Biochemist: The target is very short patch repair endonuclease: MADNLTTEQRTKCMSNIRSKWTDQEKKIHSYLKANKIKHQMHPALSGSPDLLLKNTNTAIFLHGCFWHKCPKCYKEPKSNKEYWLPKIENNVKRDRKNVKLLKSEGFLILKVWEHQIKKDFDKVLRKLVKNGI

The starting binder is a nanobody: EVQLVESGGGVVQPGGSLRLSCAASGFTLSDYLNYWYRQAAGIERELIASINTGGNTRYVDSVKGRFTISRDNSENTMYLQMNSLRAEDTGLYYCASFRTGDNDNIKDVESYWGQGTLVTVSS

Where do they meet?

Structural biologist: Numbering each chain sequentially, the nanobody's CDR3 loop covers a target strand bearing Leu108 and Leu110, and reaches a helix bearing Lys127, Lys130 and Asn131. CDR1 and the framework meet the target around Gly106 and Asn55. All structures and outcomes here are computed, not measured.

Biochemist: What do the binder swaps Asn56Asp and Val109Gln do?

Structural biologist: Asn56 in CDR2 grazes target Ser104, while Val109 in CDR3 rests against target Leu108, Leu110 and Asn131. The design ranks far worse and has no reliable pose. Polar glutamine may suit those leucines poorly.

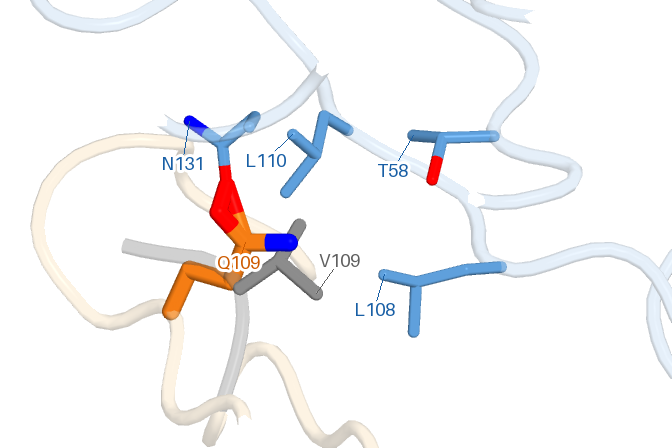
Val109Gln near target Leu108, Leu110 and Asn131, with the old side chain gray, the new one orange and target residues blue. These views use one predicted model apiece and draw its polar contacts as dashes; some don't hold up in repeat predictions, and the text doesn't count them.

Biochemist: And Ser50Glu with Arg58Gln, in CDR2?

Structural biologist: Ser50 brushes target Gly106, and Arg58 lies against target Glu105. Predicted binding is far worse, with no dependable placement. Adding an acid and removing a positive charge near that glutamate could cause repulsion.

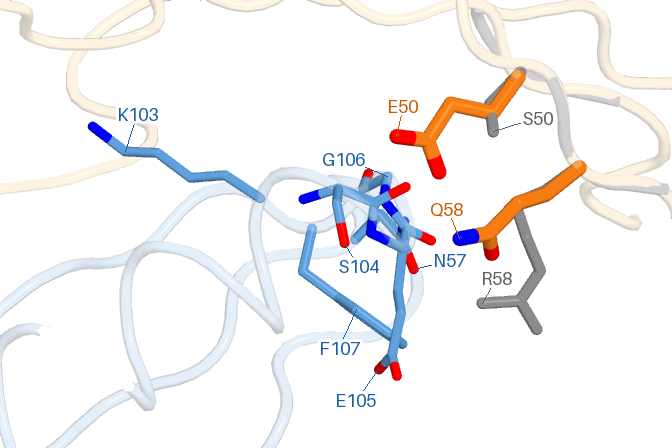
Arg58Gln and Ser50Glu, laid onto the earlier pose, near target Glu105 and Gly106.

Biochemist: What about Arg58Thr with Thr100Trp?

Structural biologist: Arg58 meets target Glu105, and Thr100 in CDR3 sits on target Leu108 and Leu110. The modelled interface deteriorates sharply, leaving the pose uncertain. Tryptophan may be too large against the strand.

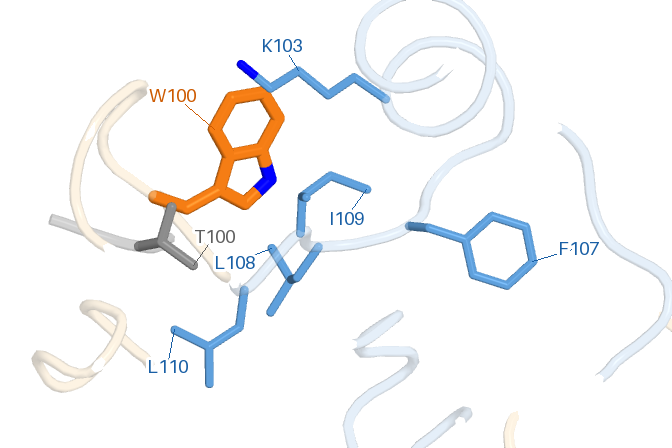
Thr100Trp beside target Leu108, Ile109 and Leu110.

Biochemist: Ser50Lys and Phe98Tyr?

Structural biologist: Ser50 borders target Gly106, while Phe98 in CDR3 presses on target Thr56 and Leu108. A much weaker binder is expected. Its contacts are unresolved, but either the long lysine or the added hydroxyl might be hard to accommodate.

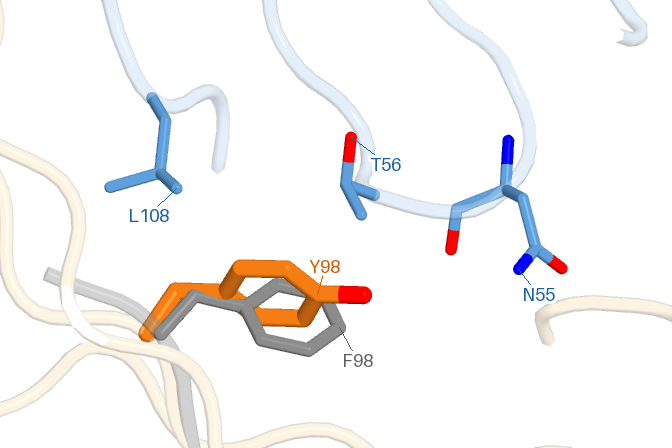
Phe98Tyr, laid onto the earlier pose, near target Thr56 and Leu108.

Biochemist: How do Asn105Thr and Ile106Gln fare, further along CDR3?

Structural biologist: Asn105 skims target Gln116, and Ile106 nestles against target Gln116, Val124 and Lys127. The modelled interaction gets much weaker, without a trustworthy pose. Losing isoleucine's hydrophobic packing is a plausible cause.

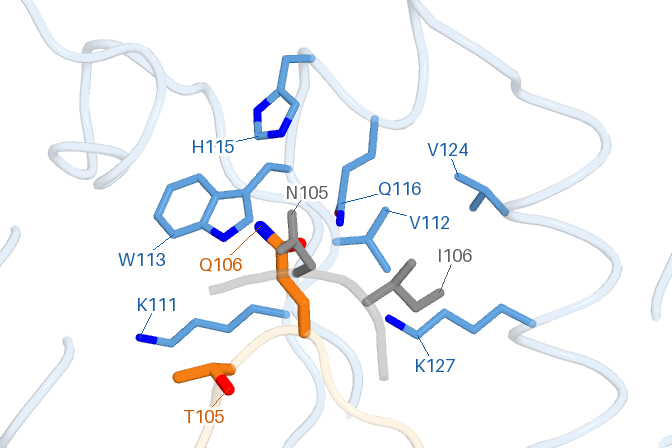
Ile106Gln and Asn105Thr near target Gln116, Val124 and Lys127.

Biochemist: Suppose the swaps are Phe98Trp and Arg99Trp.

Structural biologist: Phe98 contacts target Thr56 and Leu108, while Arg99 hardly reaches that leucine. This ranks far worse. No clear pose emerges, and neighbouring tryptophans may crowd the loop.

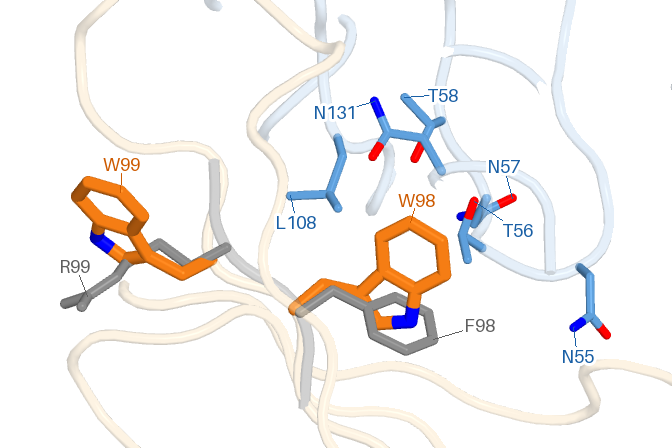
Phe98Trp and Arg99Trp, laid onto the earlier pose, near target Thr56 and Leu108.

Biochemist: And smaller residues, Ser50Ala with Arg99Asn?

Structural biologist: The originals only graze target Gly106 and Leu108, respectively. The design is predicted to bind far worse and cannot be placed reliably. Such light contacts don't explain the loss.

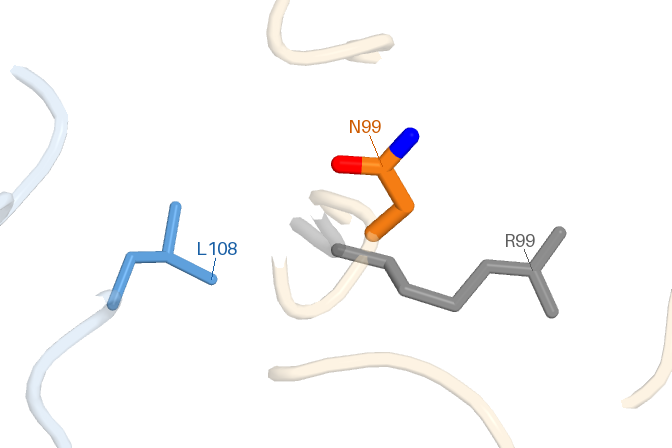
Arg99Asn beside target Leu108.

Biochemist: What happens with Tyr35Arg and Asp104Arg?

Structural biologist: Tyr35 in CDR1 leans on target Asn57 and hydrogen-bonds to the target's Gly106 backbone. Asp104 in CDR3 has no steady partner. The modelled interface deteriorates greatly, and the pose is unclear. Losing the tyrosine could matter, as could adding positive charge near a lysine-rich surface.

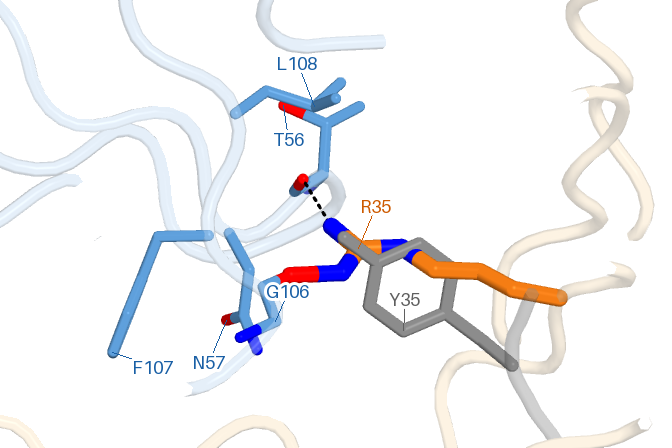
Tyr35Arg near target Asn57 and Gly106.

Biochemist: Phe98Leu with Ile106Phe?

Structural biologist: Phe98 covers target Thr56 and Leu108, and Ile106 meets target Gln116, Val124 and Lys127. The design ranks worse, with no convincing pose. Both positions stay hydrophobic, so shape probably matters too.

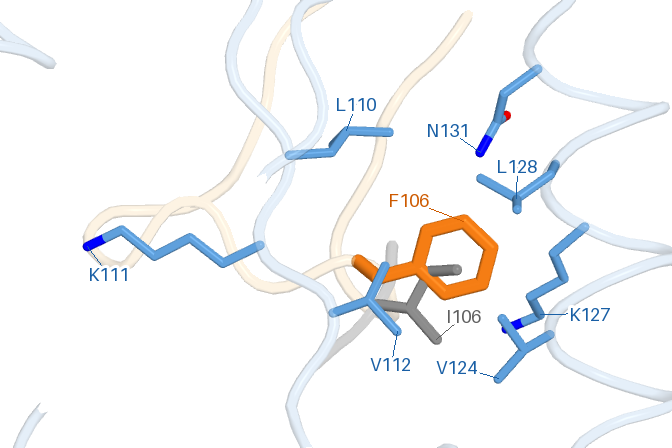
Ile106Phe near target Val112, Val124 and Lys127.

Biochemist: And Ile106Tyr with Asp108Val?

Structural biologist: Ile106 lies against target Gln116, Val124 and Lys127, while Asp108 forms salt bridges with target Lys127 and Lys130. Predicted binding is much weaker, and placement is uncertain. Valine cannot pair with the lysines, and tyrosine may fit badly.

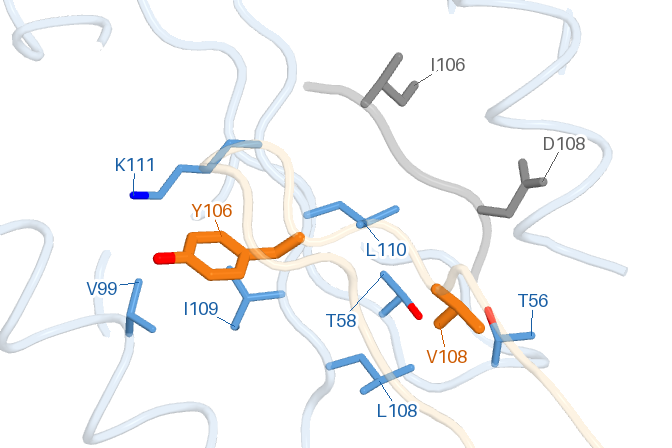
Ile106Tyr and Asp108Val, laid onto the earlier pose, with target Leu108, Leu110 and Lys111.

Biochemist: What about Asn56Lys and Asn105Asp?

Structural biologist: The asparagines lightly touch target Ser104 and Gln116, respectively. The modelled interface improves, making this the best design so far, and both swaps carry forward. The new residues touch just as lightly, while binder Leu33 loses target Gly106 and binder Thr100 loses target Leu108. Contacts don't explain the gain, though longer-range charge attraction might.

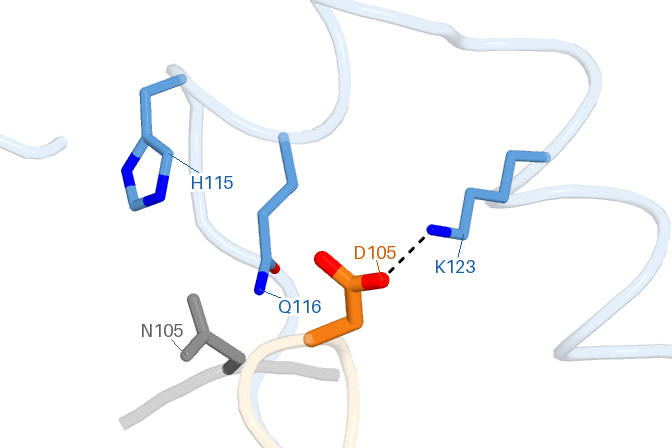
Asn105Asp near target His115, Gln116 and Lys123.

Biochemist: On that background, Leu33Phe and Lys107Asp?

Structural biologist: Leu33 in CDR1 rests on target Leu108, and Lys107's backbone hydrogen-bonds to target Asn131. This is expected to be a stronger binder, so both are kept. The pose shifts: Phe33 spans target Gly106, Phe107 and Leu108, while binder Asp107 hydrogen-bonds to target Gln116 and forms a salt bridge with target Lys127. Binder Tyr35 and Tyr37 gain hydrogen bonds to the target backbone at Thr56 and Ile133. Broader packing and the charge reversal may both contribute.

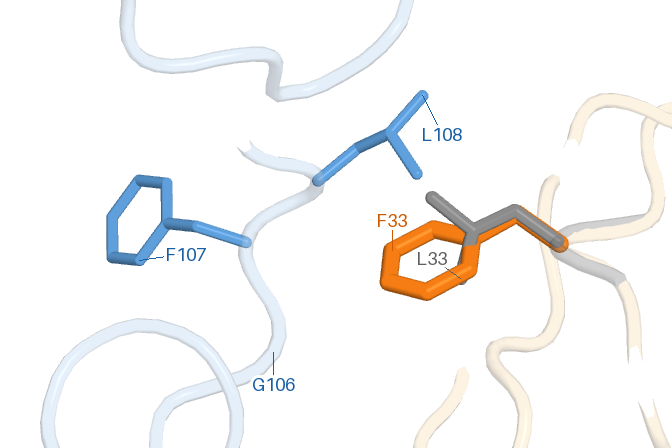
Leu33Phe, with the old binder laid onto the new pose, beside target Gly106, Phe107 and Leu108.

Biochemist: How about Asp107His with Ser111Asp?

Structural biologist: Asp107 engages target Gln116 and Lys127, and Ser111 in CDR3 just reaches target Lys130. The pair ranks worse than the best design so far. His107 lies against target Gln116 and Lys123, and Asp111 forms a salt bridge with target Lys130, but binder Tyr37 and Lys56 lose hydrogen bonds to the target backbone. The new bridge apparently cannot offset the other changes.

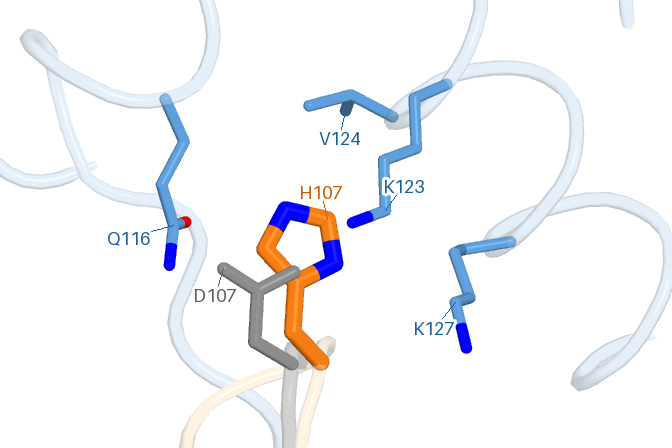
Asp107His near target Gln116, Lys123 and Lys127.

Biochemist: Thr100Tyr and Val109His?

Structural biologist: Thr100 sits on target Leu108 and Leu110, hydrogen-bonding to the backbone of Ile109 between them. Binder Val109 touches target Leu110 and Asn131. The modelled interaction gets far weaker, with no reliable pose. As with the earlier swaps here, larger side chains may lack room.

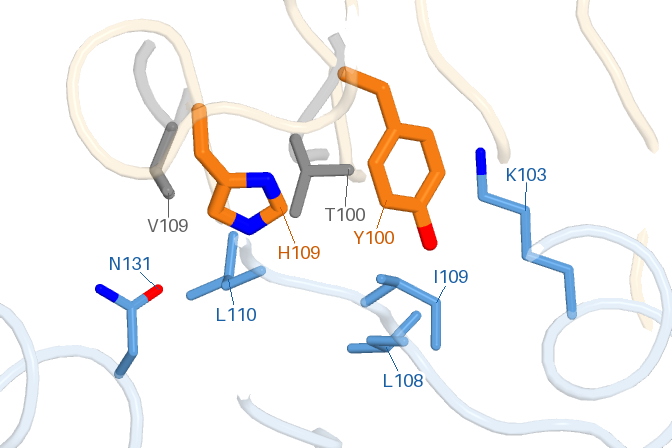
Thr100Tyr and Val109His near target Leu108, Leu110 and Asn131.

Biochemist: What do Asn52Ser and Asp107Asn do?

Structural biologist: Asn52 in CDR2 brushes target Gly106, and Asp107 bonds with target Gln116 and Lys127. The design is predicted to bind better and becomes the best design so far. Ser52 grazes target Lys103 and Gly106, and Asn107 simply rests against target Lys127, so that salt bridge seems dispensable. Binder Tyr37 and Arg45 gain hydrogen bonds to target Asn55, while those from binder Tyr37 to target Ile133 and binder Lys56 to target Glu105 disappear. The framework may settle better, but neither swap can be credited alone.

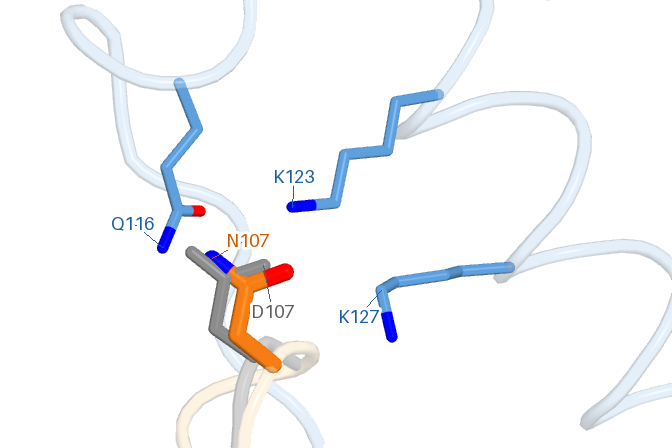
Asp107Asn near target Gln116, Lys123 and Lys127.

Biochemist: And Lys56Tyr with Ile106Tyr?

Structural biologist: Lys56 lies along target Glu105 and Gly106. Ile106 now contacts target Val112, Lys127 and Leu128, and pairs backbone to backbone with target Lys111. The design ranks far worse. Tyr56 keeps the same neighbours, and Tyr106 keeps the backbone bond but trades target Leu128 for Gln116 and Val124. Binder Arg45 loses its bond to target Asn55, and binder Asn107 leaves target Lys127. A ring at 106 may fit poorly, though that swap is never isolated.

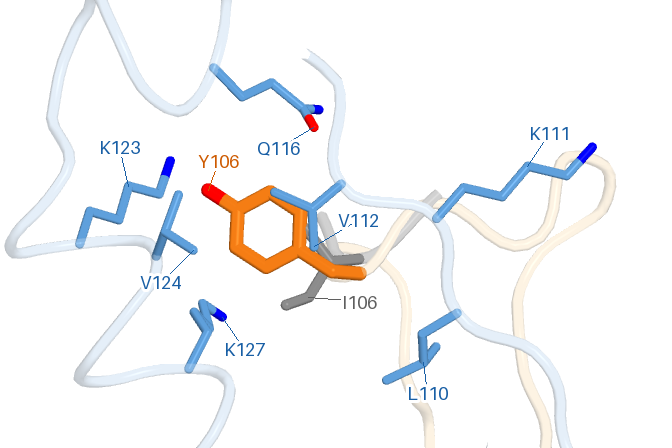
Ile106Tyr near target Val112, Gln116, Val124 and Lys127.

Biochemist: Which design is best overall?

Structural biologist: The one carrying Leu33Phe, Asn52Ser, Asn56Lys, Asn105Asp and Lys107Asn. It ranks far better than the start, with a confidently predicted interface. Its sequence is: EVQLVESGGGVVQPGGSLRLSCAASGFTLSDYFNYWYRQAAGIERELIASISTGGKTRYVDSVKGRFTISRDNSENTMYLQMNSLRAEDTGLYYCASFRTGDNDDINDVESYWGQGTLVTVSS

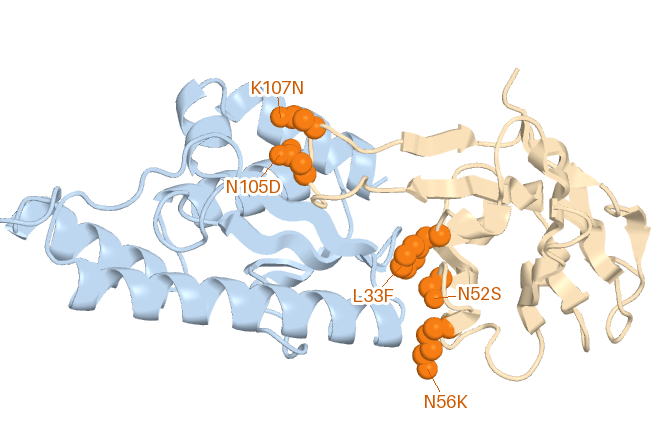
The whole final complex, with the target pale blue, the binder pale orange and side chains that differ from the start as orange spheres.

Biochemist: So what does this target want from a binder?

Structural biologist: The predictions favor closely fitted cover for target Leu108 and Leu110, supplied by the binder's aromatic Phe33 and Phe98 and compact Thr100 and Val109. They also favor branched, hydrophobic Ile106 against target Val112 and Leu128. Around that core, binder Tyr35, Tyr37 and Arg58 hydrogen-bond to the target backbone, while binder Ser50, Asp104 and Asp105 pair with target Asn57, Lys103 and Gln116, respectively. Asparagine or aspartate appears to suit binder position 107.

Because the swaps come in pairs, individual preferences remain inferences. On the binder, the predictions argue against larger residues at 100 and 109, rings or glutamine at 106, and replacing Ser50, Arg58 or Phe98.